Interviewer: The target is a polymer-forming cytoskeletal protein from an Acidobacteriota bacterium.

Target sequence: METTAAIGPSILIKGTLIANEPLTIAGRVDGTVEIKGHALTLAAGGRLTARVTAETIIIDGQVNGSLTADVRIVVRATATIEGDLLAPAISVAEGATLNGKIETMAERASLFPVAVFDAASSAA

Starting minibinder: SNSYVELELVITFSDKNGKKVDEKTLYADANDEEAIIRMYREALKIAAEAEKKYPDIGIEIDITEN

In silico complex, binder last:
């Protein structure tokens, strides 16, 4: 009977929110959000003014701040984002509004010694 | 040393005009991740029940250290 945790549209959270389970936000969060090892979904009516970290971040609503994902960020058509995105993979749907920087961790990962990867993989 | 740190979660309820009508406070040891998550889930349960019962209610949750 228990379902994924959700923050309803009438709810405003201020401060640092920490969770270790999937979370869907339809309300507002102002501050910091840390979802350890799970996905954060911001519903179309939701608003984040926050620094957000999660394994996967899925945005349908409005964001002002920064998003950092361990795996990927998915920006859907209804999303409006002002700020910076950092993840190994980032997709942005047609219709979304994004004003800010997009950086991938794959580019940052390439700053580590390449010789270690060549020795391990023998990349032909 | 006395490095005890506590998270304080305050749920503020307001009417349709923004007037505060109630407040609830929950606590968790900042070093006990399971307790923090339980505090958060309890707060969201309280908020969800209030939202369902009072359609025009405003709910603010403030989470701070100390």
């Amino acid at each position: 009977m228990e379902t994924t945790a959700a923050i309803g549209p009438s709810i405003l959270i201020k401060g640092t929110l920490i969770a270790n389970e999937p979370l869907t936000i339809a309300g507002r969060v102002d501050g910091t959000v840390e979802i350890k090892g799970h996905a954060l979904t911001l519903a179309a009516g939701g608003r984040l003014t926050a620094r957000v970290t999660a394994e996967t971040i899925i945005i349908d609503g409005q964001v002002n701040g920064s998003l950092t994902a361990d795996v990927r960020i998915v920006v859907r058509a209804t999303a409006t984002i002002e700020g910076d995105l950092l993840a190994p993979a980032i997709s942005v749907a047609e219709g979304a509004t994004l004003n800010g920087k997009i950086e991938t961790m794959a580019e940052r990962a390439s700053l580590f010694p390449v010789a270690v990867f060549d020795a391990a993989s023998s990349a032909a | 040393s006395n490095s005890y740190v506590e998270l304080e979660l305050v749920i503020t309820f307001s009417d349709k005009n923004g007037k505060k009508v109630d407040e609830k406070t929950l606590y968790a040891d900042a070093n006990d991740e399971e307790a923090i998550i339980r505090m958060y889930r309890e707060a969201l349960k309280i908020a969800a029940e209030a939202e369902k019962k009072y359609p025009d209610i405003g709910i603010e949750i403030d989470i701070t250290e100390n």

Designer: Every structure and outcome here is computed, and none comes from a binding measurement.

Interviewer: The first trial is L44A+E51H. On the binder's helix, Leu44 rests against target Ile7, while Glu51 touches target Gly8 and hydrogen-bonds to Ser10. How would you describe the impact on binding?

Designer: Negative, most likely, and no reliable complex is predicted. Alanine may shed hydrophobic contact and histidine may miss the hydrogen bonds, but their effects can't be separated.

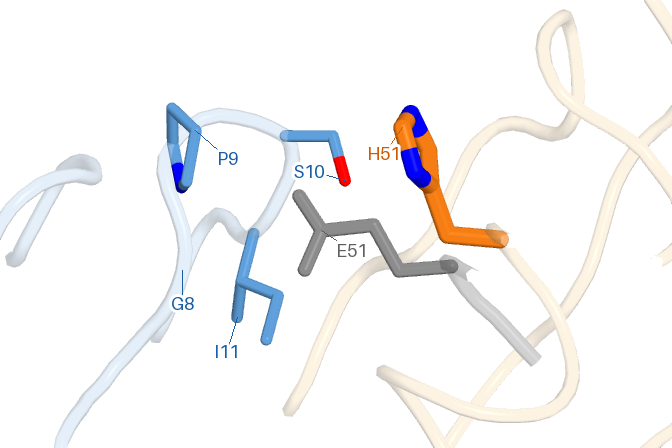
E51H beside target Gly8, Ser10 and Ile11, with the old side chain gray, the new one orange and target residues blue. Each close-up shows one of several predicted models, with close polar atoms joined by dashes; the text counts only contacts that most of the models share.

Interviewer: Binder Arg41 forms a salt bridge with target Glu21. Binder Ile61, on a strand paired with the target's, contacts target Ile11 and Ile13. Would R41H+I61R be a stronger or weaker candidate?

Designer: Much weaker, it seems, with no convincing predicted placement. The pair plausibly loses the salt bridge and forces a charge among hydrophobic side chains.

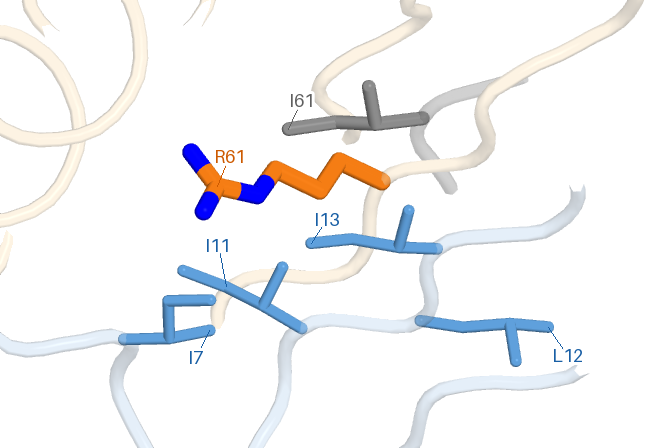
I61R beside target Ile11 and Ile13.

Interviewer: Binder Ile37 meets target Ala19 and Asn20, and binder Glu60 touches target Leu12 and pairs with Lys14. True or false: I37R+E60L would outperform the starting design.

Designer: False, it is predicted to underperform, and its docking is uncertain. Leucine cannot keep the salt bridge, and arginine may fit poorly in isoleucine's place.

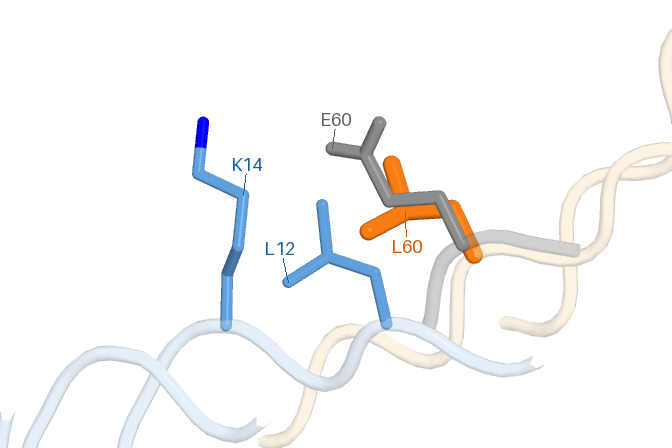
E60L beside target Leu12 and Lys14.

Interviewer: E33Q+E51F replaces the glutamates that bond to target Lys36 and Ser10, respectively. Characterise the binding outcome.

Designer: Severely impaired binding is predicted, without a dependable pose. Glutamine lacks the charge for a salt bridge and phenylalanine's ring lacks hydrogen-bonding groups, so both could contribute.

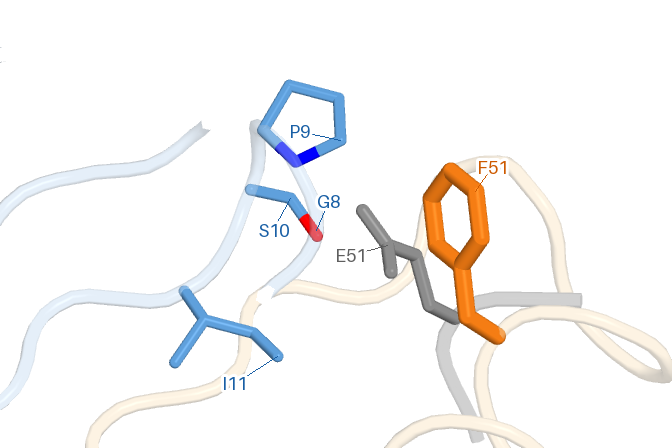
E51F beside target Gly8, Ser10 and Ile11.

Interviewer: L44W enlarges the leucine lying against target Ile7. Is it worth pursuing?

Designer: Not for binding, which is predicted to be about unchanged. Tryptophan keeps target Ile7 and also reaches Ile13, Leu17 and Leu23. There seems to be room, but filling it earns nothing, so the starting sequence remains the working design.

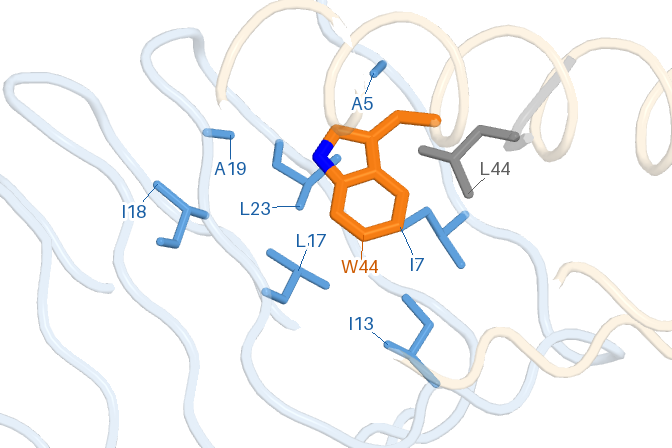
L44W among target Ile7, Ile13, Leu17 and Leu23.

Interviewer: Tyr40, on the binder's helix, leans on target Leu17. What happens to binding with Y40L?

Designer: It likely goes up, by a large predicted margin, and Y40L joins the working design. Leucine touches both target Leu17 and Ile18, though binder Ile61 loses contact with target Ile11. A smaller aliphatic side chain may seat the helix better on this hydrophobic strand.

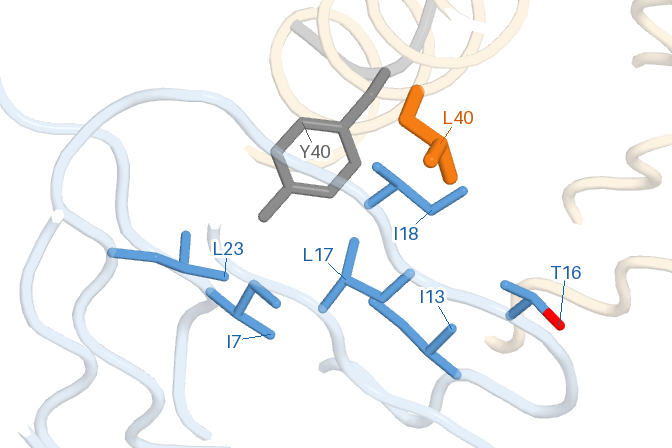
Y40L beside target Leu17 and Ile18.

Interviewer: Gly58, on the binder's pairing strand, only grazes target Ser10. How would you describe the impact of G58H?

Designer: Positive, according to the prediction, so it is kept. Histidine also just brushes that serine, so the contacts don't explain the gain. Replacing a flexible glycine might steady the strand.

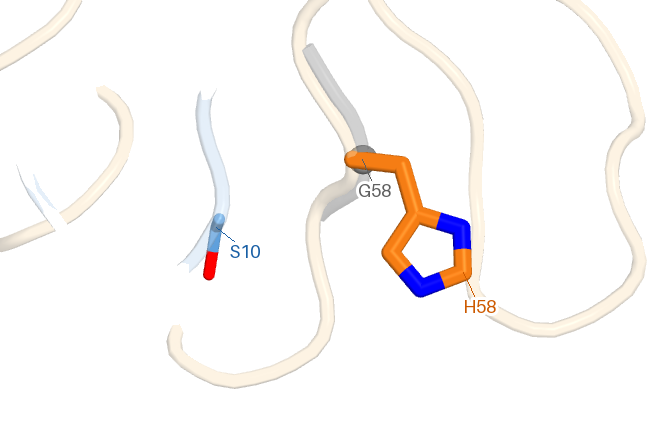
G58H beside target Ser10.

Interviewer: Binder Ala47 and Glu51 both now touch target Ile11, and the glutamate still bonds to target Ser10. Would A47V+E51L be stronger or weaker than the working design?

Designer: Far weaker, it seems, as the prediction finds no trustworthy arrangement. Leucine cannot make glutamate's hydrogen bonds, and valine may crowd the contact or strain the helix.

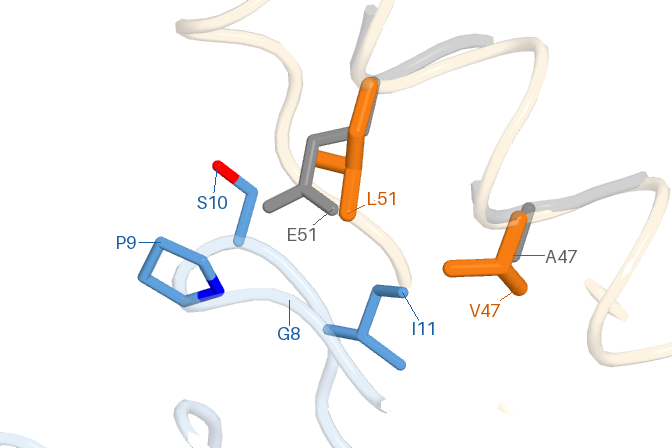
A47V+E51L overlaid on the earlier design's pose, beside target Gly8, Ser10 and Ile11.

Interviewer: Binder Ile37 now sits against target Ile18 and Asn20. True or false: I37L would outperform the working design.

Designer: False, it is predicted to underperform badly. Leucine keeps both contacts and adds target Ala19, while binder Glu33 no longer sits near the like charge of target Glu34. None of that explains the drop. Perhaps isoleucine's particular branching matters here.

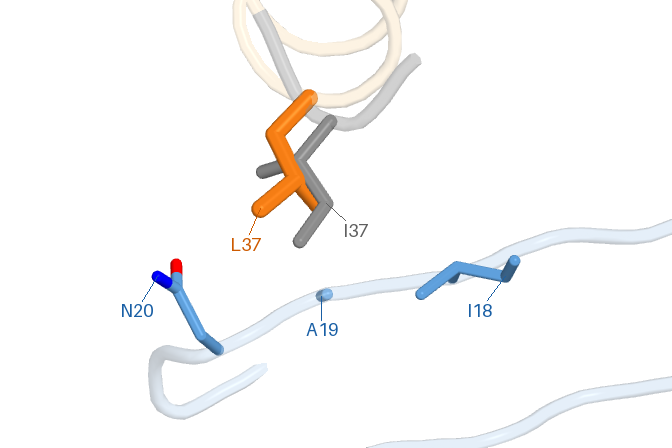
I37L beside target Ile18, Ala19 and Asn20.

Interviewer: E51Y+I59Y changes the glutamate bonded to target Ser10, plus binder Ile59, which contacts target Ile11 and pairs its backbone with Ser10 and Leu12. Characterise the outcome.

Designer: Greatly impaired predicted binding, with no clear docking. Two bulky rings may crowd the strand pairing, on top of losing glutamate's bonds.

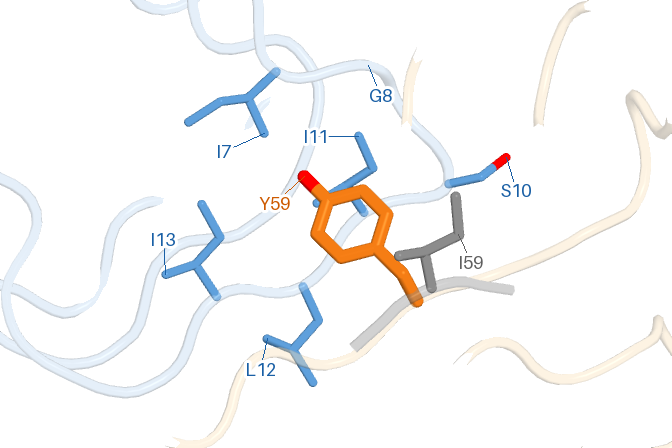
I59Y overlaid on the earlier design's pose, beside target Ser10, Ile11 and Leu12.

Interviewer: Ser14, on the binder's first strand, has no consistent target contact, while binder Leu40 touches target Leu17 and Ile18. Is S14R+L40I worth pursuing?

Designer: Yes, it is predicted to bind better, and both mutations carry forward. Isoleucine keeps the same partners and arginine finds no lasting one, so the contacts reveal neither the reason nor which mutation helps.

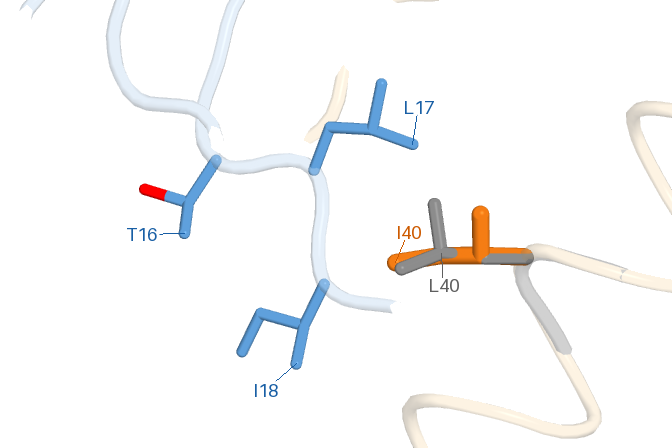
L40I beside target Thr16, Leu17 and Ile18.

Interviewer: On the binder's helix, Ile36 skims target Ile18, and Lys45 has no regular partner on the target. What happens to binding with I36E+K45R?

Designer: It is predicted to go up, and both enter the working design. Binder Glu36 and Glu33 now rest against target Ile18, while binder Arg45 stays unengaged. The glutamates' carbon stems may cover that isoleucine with their charges in water, though neither mutation is tested alone.

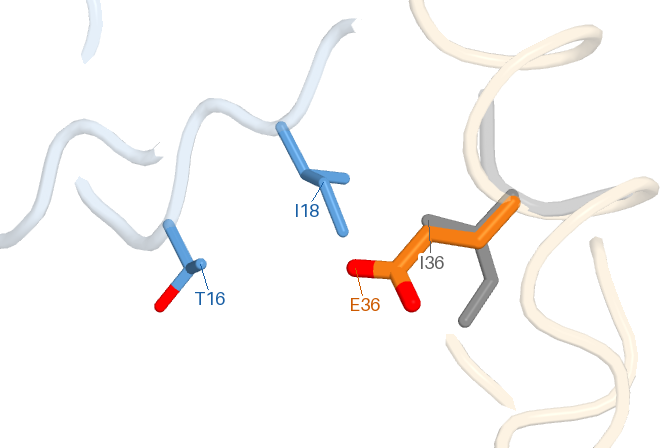
I36E beside target Thr16 and Ile18.

Interviewer: Ile57, in a binder loop, hydrogen-bonds through its backbone to target Ser10. Binder Ile61 touches target Ile13 and pairs with the backbone of Leu12 and Lys14. How would you describe the impact of I57T+I61A?

Designer: Strongly negative, most likely, with no credible modelled complex. Backbone bonds remain chemically possible, so I suspect lost hydrophobic bulk that supports the strand.

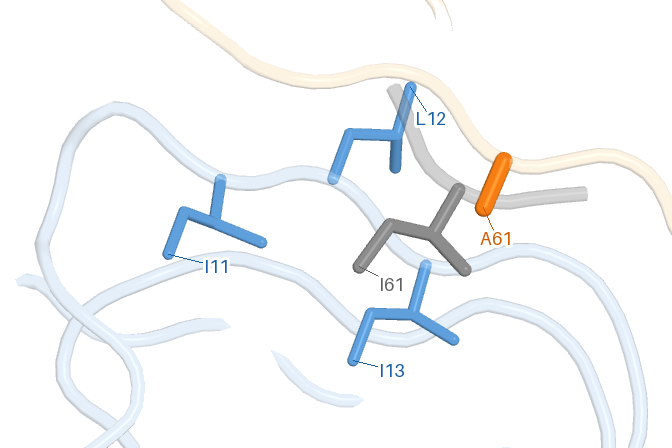
I61A overlaid on the earlier design's pose, beside target Ile11, Leu12 and Ile13.

Interviewer: Binder Ile37 currently contacts target Ile18, Ala19 and Asn20, and binder Ile57 has that bond to target Ser10. Would I37Q+I57V be stronger or weaker?

Designer: Much weaker, the prediction suggests. Glutamine hydrogen-bonds to target Asn20 but loses Ala19, and valine scarcely reaches target Ser10. Binder Arg41 loses its own bond to target Asn20, and binder Glu33 leaves target Ile18. The new hydrogen bond may come at its neighbours' expense.

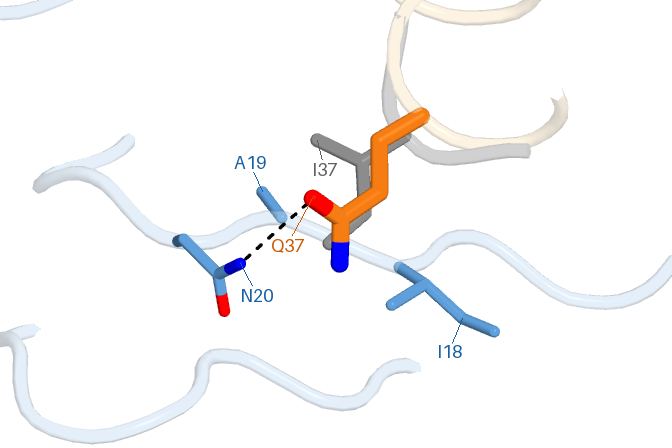
I37Q beside target Ile18, Ala19 and Asn20.

Interviewer: Binder Leu44 contacts target Ile7, and binder Asp62 hardly meets target Lys14. True or false: L44I+D62E would outperform the working design.

Designer: False, the two are predicted to roughly tie, so neither mutation is kept. Isoleucine retains target Ile7, and the longer glutamate lies against target Lys14. That may add little because binder Glu60 already pairs with this lysine.

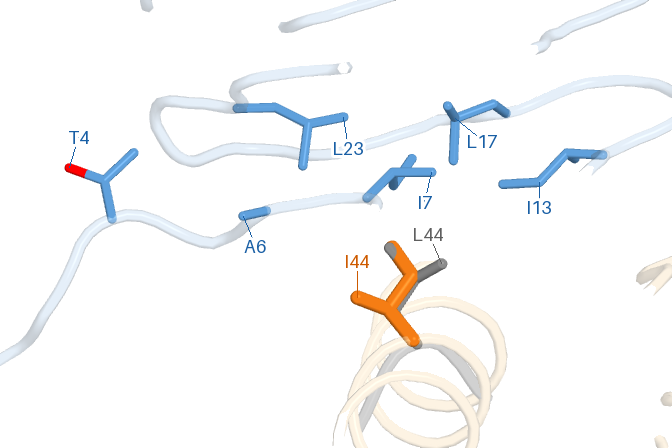
L44I near target Ile7, Ile13, Leu17 and Leu23.

Interviewer: R41N+I61D replaces the arginine bonded to target Asn20 and Glu21, and the isoleucine against target Ile13. Characterise the outcome.

Designer: Sharply impaired binding is expected, and the placement is unresolved. Asparagine cannot form the salt bridge, and aspartate probably puts a charge into a hydrophobic patch.

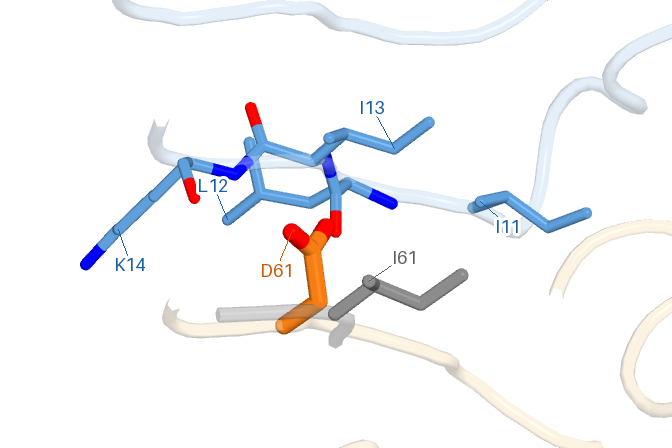
I61D overlaid on the earlier design's pose, beside target Ile11, Leu12, Ile13 and Lys14.

Interviewer: Which design comes out best overall?

Designer: The one carrying S14R+I36E+Y40I+K45R+G58H, which has a confidently modelled interface and is predicted to bind far better than the start.

Its sequence: SNSYVELELVITFRDKNGKKVDEKTLYADANDEEAEIRMIREALRIAAEAEKKYPDIHIEIDITEN

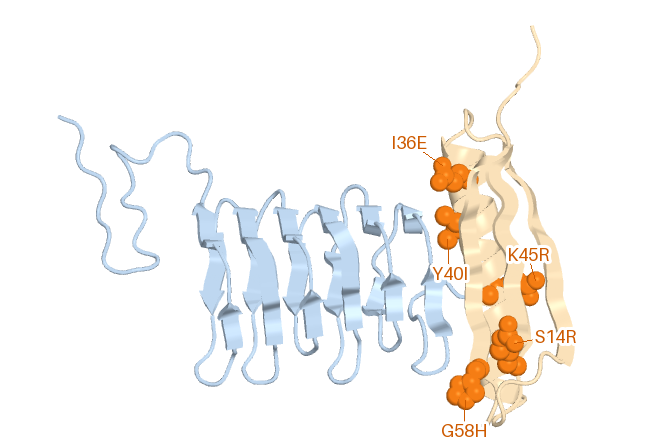
The whole final complex, with the target pale blue, the binder pale orange and side chains that differ from the start as orange spheres.

Interviewer: What does this target want from a binder?

Designer: The predictions favor a strand whose positions 59, 61 and 63 pair with the target backbone at Ser10, Leu12 and Lys14, with isoleucines at 59 and 61 covering target Ile11 and Ile13. Histidine is preferred to glycine at binder position 58.

On the binder's helix, they favor isoleucine at 37, leucine or isoleucine over tyrosine at 40, and a sizeable hydrophobic residue at 44, where shape seems to matter less. Glu51 appears worth keeping for its bonds to target Ser10, although it is only ever replaced alongside another mutation. Binder Glu33, Arg41 and Glu60 complement target Lys36, Glu21 and Lys14, and binder Glu36 helps cover target Ile18.

The predictions argue against even a leucine at binder position 37. Less directly, since the evidence comes from paired mutations, they also discourage a charged or tiny residue at 61, a bulky ring at 59, and giving up the salt bridges.